# Shaping a nanobody against a bacterial TIGR02647 family protein

The target is a bacterial TIGR02647 family protein: MAFNADLVAELEILLLFNLDNGQEGLKIHHDAASSAVAAAGRLHDKGLITLPDGGYLTRLGHEAAEHAQSLKTILTTGKAL

The starting binder is a 114-residue nanobody: QVQLVESGGGLVQAEGSLRLSCLVSGDFSNYINMGWYRQAPGKQREFVARISFLGLTNYADSVRGRFTISKDNSKKTLYLQMGSLQPEDTAVYYCRLGSRRTYWGQGTQVTVSS

Structure prediction before any mutation:
């Protein structure tokens, strides 16, 4: 399956970021859902976010988040972001 | 072509509760995430809580455990249940919808007296 549960959890976190304000960042608290905590760690290991529990998007992370938002918008509405 | 209208603000005593609502008019199907932000007098607008389209929630440290964000897609409404309110929670609360573009509501005043 091209999008397993782990990748979906990572996409969910990327979709939480506010791309209009890069200084806002994100923190996934240790008592959040275990899938979200683990997904944040994997995003960090891949170099997409700056801290194991969130922080800011890296350059690659911002690209991934933009693609995720555009894809979700297109699939939901048939319109580009 | 999306409008956000907040309601439910008011004056409440410390340790009290309020529920804020944000009604979305227009196309509700294309948002990426929604959230609540607040701005106290003389301060910058700060993040309070957000929810993704599929329901993943995230909170600022200052409200975690006391506030709960939720949504009802059938009613096109975002909620913020605020409990254990303190004077420091006094602010204008804004609803935000992130989509092809960002939309903000006009805000609702919450005042917590000691």

The site spans helices and loops. Target Leu15 and Leu16 offer a hydrophobic surface, target Glu12, Asp20 and Glu24 carry negative charges, and target Lys27, Lys72 and Lys79 carry positive ones.

All structures and binding outcomes here are computed predictions, not laboratory measurements. Numbering runs sequentially along each chain, without an antibody scheme. Residues belong to the binder unless labelled as the target's.

## Aspartate in place of Asn58

Would this CDR2 mutation be preferred over the starting design?

No, the starting design is predicted to bind far better and remains the running best. Asn58 rests against target Leu26 and hydrogen-bonds to the backbone of target Lys27, while aspartate only grazes them. Arg50 also loses contact with target Leu26, suggesting a wider disturbance along this loop.

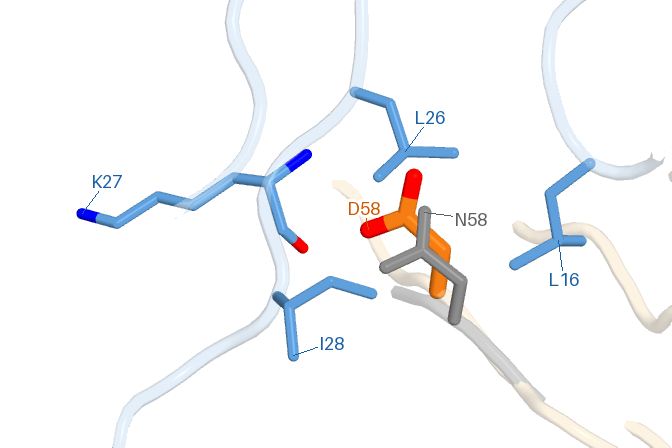
Aspartate (orange) in place of Asn58 (gray), with target Leu16, Leu26, Lys27 and Ile28 in blue. These views use one predicted model apiece and draw its polar contacts as dashes; only those that persist from model to model count as bonds in the text.

## Aspartate in place of Asn58, arginine in place of Gly98

Would this pair loosen the binder's grip?

No, the predicted grip tightens, and this becomes the running best. Where Gly98 has no steady contact, arginine in CDR3 forms a salt bridge with target Asp20, and Asp58 now bonds to the backbone of target Lys27. Since aspartate alone does badly, arginine appears to drive the gain, though it is not tested by itself.

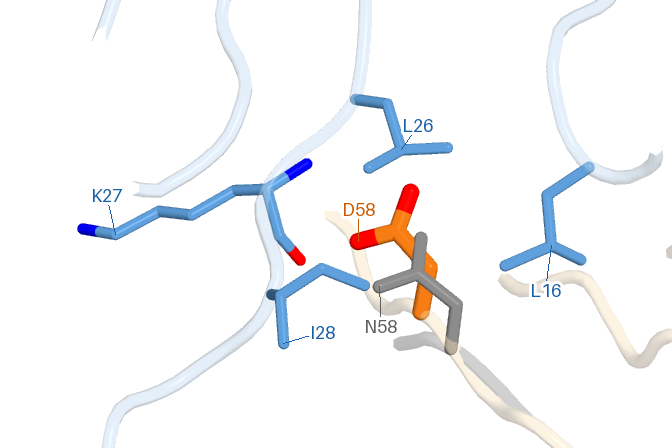
Aspartate in place of Asn58, near target Leu26 and Lys27.

## Glutamine in place of Arg101

How does this CDR3 mutation affect recognition of the target?

Predicted recognition looks essentially the same, so the running best stands. Neither side chain makes steady contact with the target, which probably explains why the charge is dispensable.

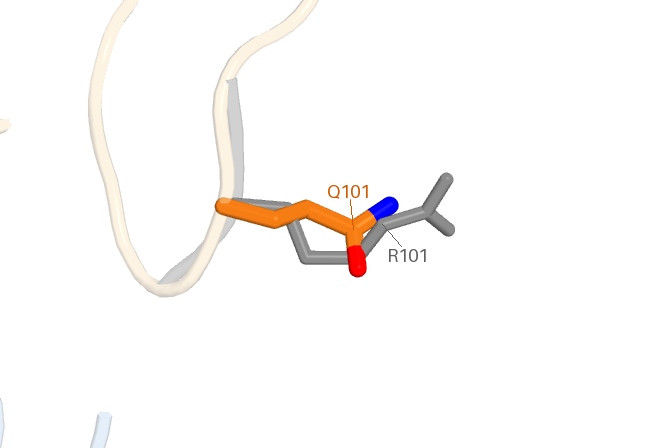
Glutamine in place of Arg101, with no target residue near enough to draw.

## Arginine in place of Ile32

Would this CDR1 mutation engage the target better?

No, the running best is predicted to bind far better. Ile32 lies against target Leu15 and Gln69, and with arginine the binder cannot be placed reliably. A long, charged side chain may fit poorly in this partly hydrophobic spot.

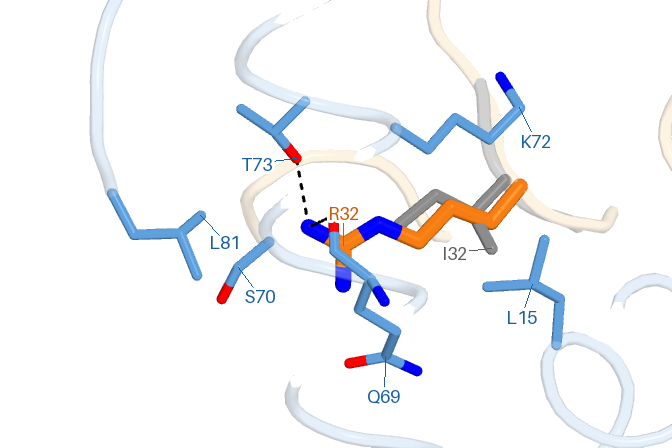
Arginine in place of Ile32, near target Leu15, Gln69 and Lys72.

## Lysine in place of Thr102

Would lysine at this CDR3 position cost the binder grip?

Yes, the modelled grip loosens greatly. Threonine hydrogen-bonds to target Asp20, whereas lysine leans against it in a salt bridge. Arg96 and Arg98 already pair with that aspartate, so another positive charge may crowd them.

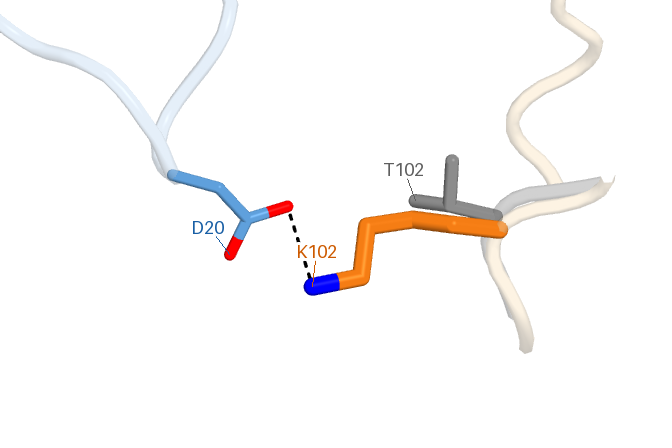
Lysine in place of Thr102, beside target Asp20.

## Histidine in place of Asn33

What does this CDR1 mutation do to recognition?

Computed recognition is about the same, and Asn33 stays. Histidine preserves the hydrogen bond to the backbone of target Leu15 and adds contact with target Leu16, without evident benefit.

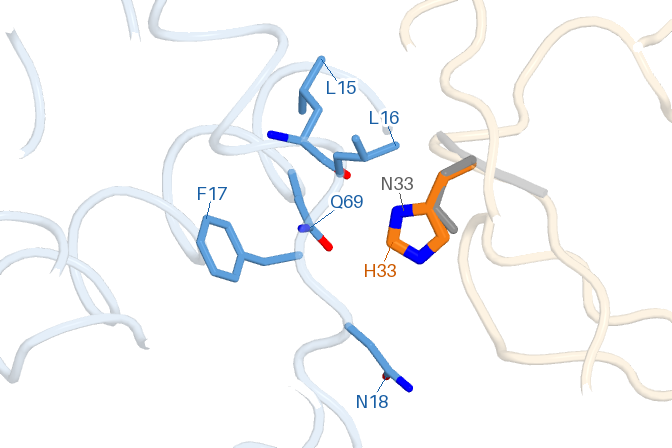
Histidine in place of Asn33, near target Leu15, Leu16 and Phe17.

## Asparagine in place of Asp58, tryptophan in place of Arg98

Would this pair be preferred over the running best?

No, its predicted binding is far worse. Asn58 keeps the backbone bond to target Lys27 and regains contact with target Leu26. Tryptophan lies against target Leu19 and Asp20 and hydrogen-bonds to target Gln69. However, positions 96 and 98 both lose their salt bridges to target Asp20, which may outweigh the added contact.

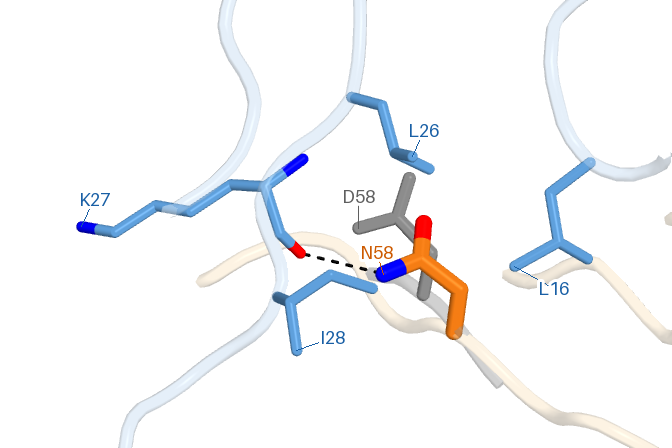
Asparagine in place of Asp58, near target Leu26 and Lys27.

## Serine in place of Thr102

If serine sat here, would the binder lose grip?

Yes, the predicted grip is much looser. Both residues hydrogen-bond to target Asp20, so the contacts do not explain it. Threonine's branched shape, which serine and lysine both lack, might steady the end of CDR3.

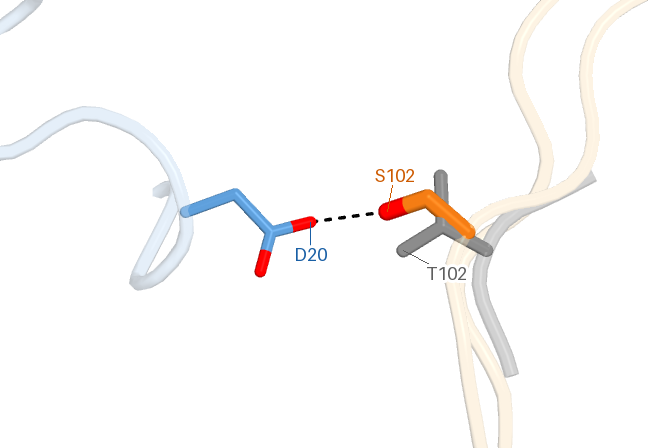
Serine in place of Thr102, beside target Asp20.

## Proline in place of Ser52

How does recognition respond to this CDR2 mutation?

Predicted recognition suffers badly. Serine hydrogen-bonds to target Glu12 and touches target Leu16, while the proline design finds no dependable binding position. Proline cannot donate that bond and may also distort the loop.

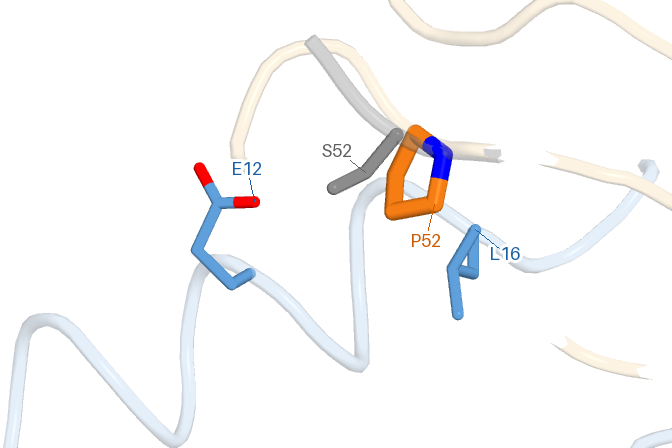
Proline in place of Ser52, overlaid on the earlier design's pose near target Glu12 and Leu16.

## Glutamate in place of Phe53

Would this CDR2 mutation be favored over the running best?

Yes, it is predicted to bind better and is carried forward with Asp58 and Arg98. Phenylalanine only brushes target Lys72, whereas glutamate forms a salt bridge with it. The gain probably comes from exchanging an underused ring for a complementary charge.

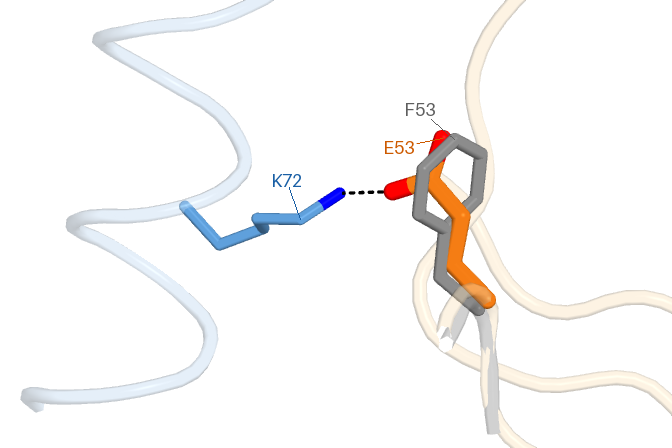
Glutamate in place of Phe53, beside target Lys72.

## Asparagine in place of Tyr31, threonine in place of Leu54

Would these mutations together weaken the grip?

No, the modelled grip stays about the same, and neither is kept. Tyr31's backbone bond to target Lys72 fades to a slight touch. Thr54 retains leucine's contact with target Glu12 and adds a hydrogen bond, but Ser52 loses its own bond there. Leu56 trades target Glu12 and Ile13 for target Ala36. These gains and losses may cancel.

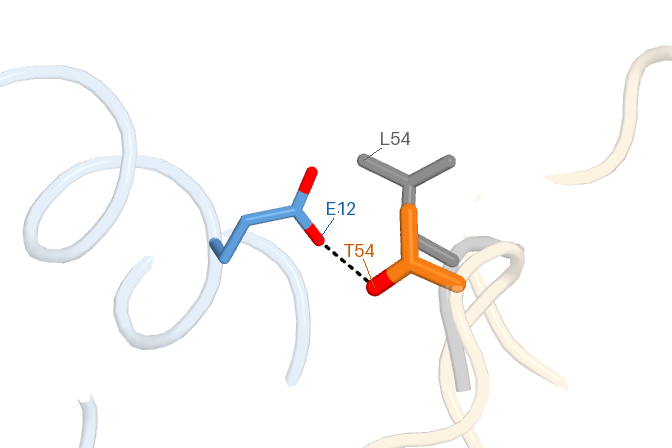
Threonine in place of Leu54, beside target Glu12.

## Threonine in place of Asn30, leucine in place of Ser52

What effect does this pair have on recognition?

Computed recognition falls sharply. Thr30 sits more firmly against target Thr76 and bonds to target Lys72. Leu52 contacts target Glu12, Leu15 and Leu16 but gives up serine's hydrogen bond to the glutamate, and Leu54 loses contact there too. As with proline, the loss of a small donor may be responsible, although the mutations are not separated.

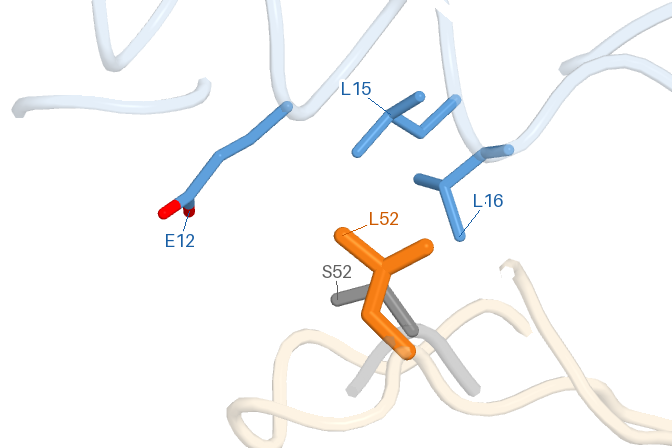
Leucine in place of Ser52, near target Glu12, Leu15 and Leu16.

## Histidine in place of Asn30, tyrosine in place of Leu56

Would these rings engage the target better?

No, the running best is predicted to bind better. His30 firms up a faint contact with target Thr76. Tyr56 reaches target Ala9, Ser35 and Ala36 but leaves target Leu16 and Ile28, and Tyr31 loses its backbone bond to target Lys72. Either mutation could account for the decline.

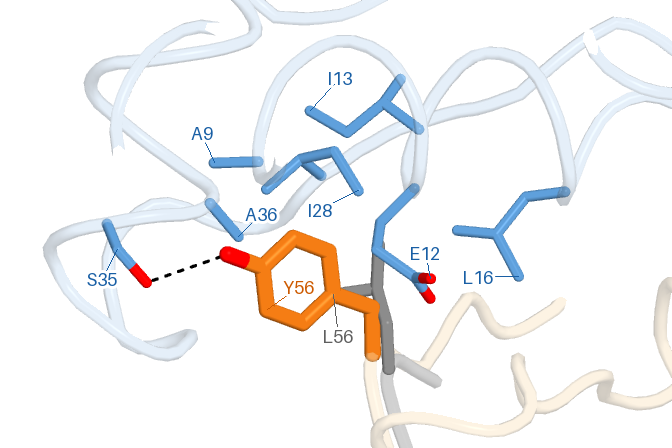
Tyrosine in place of Leu56, near target Ile13, Leu16, Ile28 and Ser35.

## Histidine in place of Arg96

Would this CDR3 mutation loosen the grip?

Yes, the grip is expected to loosen. Arginine hydrogen-bonds to target Asn18 and forms a salt bridge with target Asp20. Histidine holds no steady contact, probably because it is shorter and mostly uncharged.

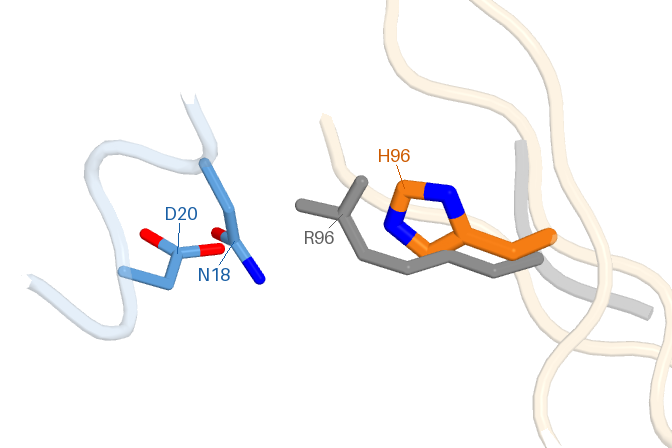
Histidine in place of Arg96, near target Asn18 and Asp20.

## Aspartate in place of Leu56, leucine in place of Arg100

How well does a design with both mutations recognise the target?

Predicted recognition is far poorer, and the binder's placement becomes uncertain. Leu56 normally nestles among target Glu12, Ile13, Leu16 and Ile28, a hydrophobic and acidic setting likely to disfavor aspartate. Arg100 normally touches target Thr73 and Lys79 and bonds to the backbone of target Ala80, so its loss could matter too.

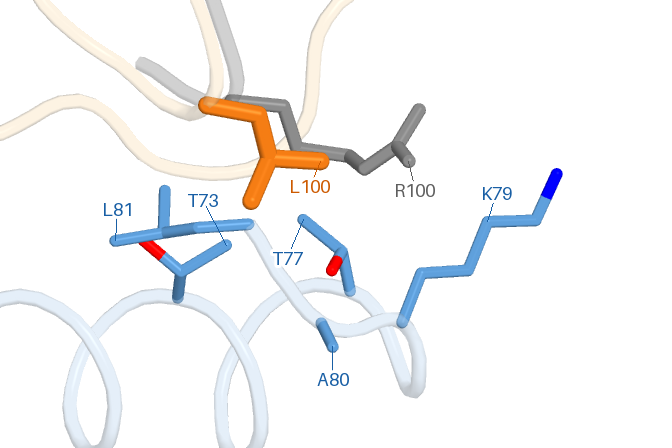
Leucine in place of Arg100, overlaid on the earlier design's pose near target Thr73, Lys79 and Ala80.

## Valine in place of Leu56, serine in place of Asp58

Would these smaller CDR2 side chains be preferred?

No, the running best has better predicted binding. Valine keeps target Leu16 but loses target Glu12, Ile13 and Ile28. Serine preserves the backbone bond to target Lys27 and touches target Leu26, so valine's shorter reach is the likelier cause, though no design isolates it.

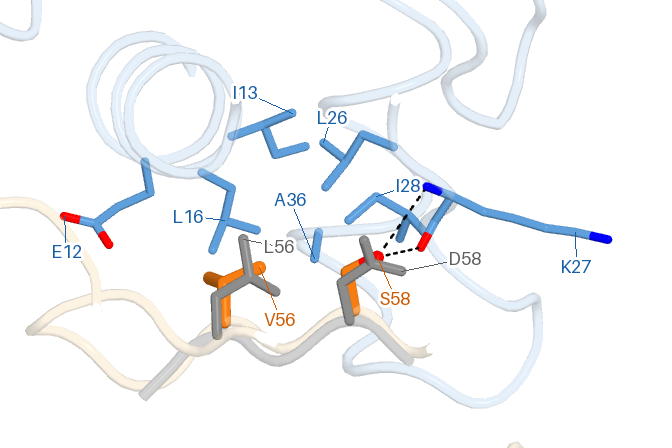
Valine in place of Leu56 and serine in place of Asp58, near target Ile13, Leu16, Leu26 and Lys27.

## Lysine in place of Arg50

Would exchanging these positive CDR2 residues cost grip?

No, the predicted grip tightens, and Lys50 joins the running best. Lysine keeps the salt bridge to target Glu24 and the bond to the backbone of target Gly25. It still touches target Leu16 but no longer bonds to its backbone. Meanwhile Ile32 gains contact with target Lys72, and Asn33 bonds to the backbone of target Phe17. The slimmer side chain may let CDR1 settle closer.

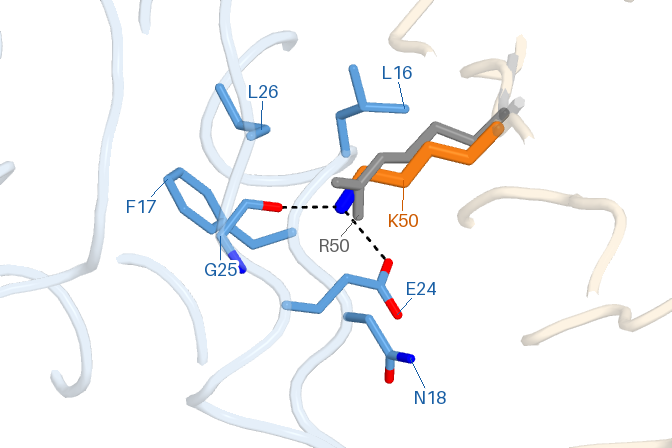
Lysine in place of Arg50, near target Leu16, Glu24 and Gly25.

## Valine in place of Asp58

What does a hydrophobic residue here do to recognition?

Predicted recognition suffers, so Asp58 stays. Valine touches target Leu16 but abandons target Leu26 and the backbone bond to target Lys27. Other contacts shift too: Asp61 gains a salt bridge to target Lys27, while Lys50 and Asn33 lose their bonds to target Gly25 and Phe17, respectively. A looser hold on the target's loop backbone may explain the decline.

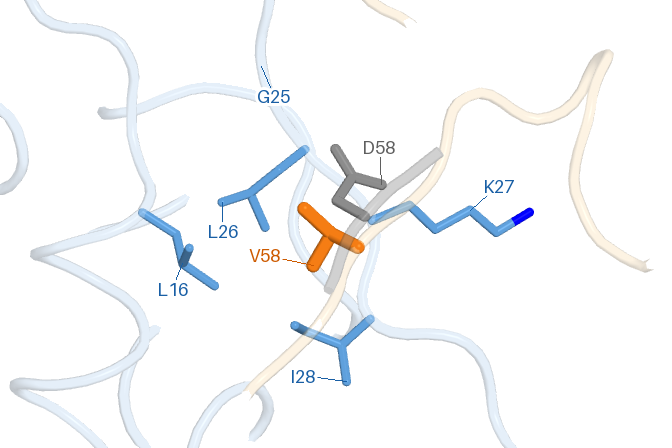
Valine in place of Asp58, near target Leu16, Leu26 and Lys27.

## The final design and what the target favors

The best design overall has lysine in place of Arg50, glutamate in place of Phe53, aspartate in place of Asn58 and arginine in place of Gly98. It is predicted to bind far better than the start, with a confidently modelled interface.

Its sequence is: QVQLVESGGGLVQAEGSLRLSCLVSGDFSNYINMGWYRQAPGKQREFVAKISELGLTDYADSVRGRFTISKDNSKKTLYLQMGSLQPEDTAVYYCRLRSRRTYWGQGTQVTVSS

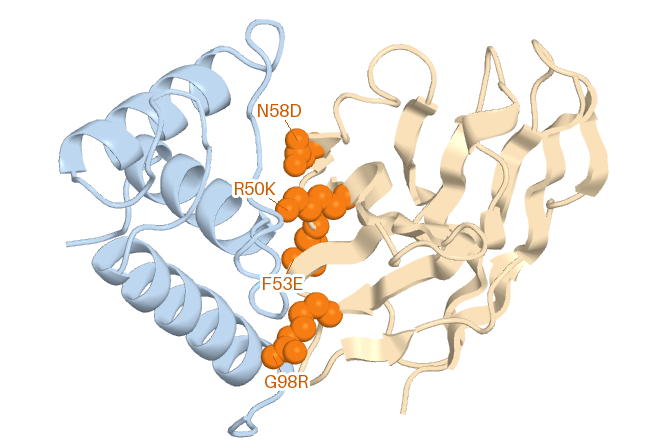
The whole final complex, with the target pale blue, the binder pale orange and side chains that differ from the start as orange spheres.

The predictions favor well-placed complementary charges: Arg96 and Arg98 at target Asp20, Lys50 at target Glu24, and Glu53 at target Lys72. They also favor aliphatic side chains on the hydrophobic surface, with Ile32 against target Leu15 and Leu56 among target Ile13, Leu16 and Ile28. Compact polar residues complete the interface: Ser52 at target Glu12, Thr102 at target Asp20, and a residue at 58 that bonds to the backbone of target Lys27. Aspartate serves there only in designs that also carry Arg98.

The predictions discourage arginine at 32, proline at 52, valine at 58, histidine at 96, and lysine or serine at 102. Leucine at 52 and replacements for Leu56 or Arg100 also look risky, though that evidence comes from paired mutations. Against this target, a new contact seems most useful when the surrounding salt bridges and hydrophobic contacts stay largely intact.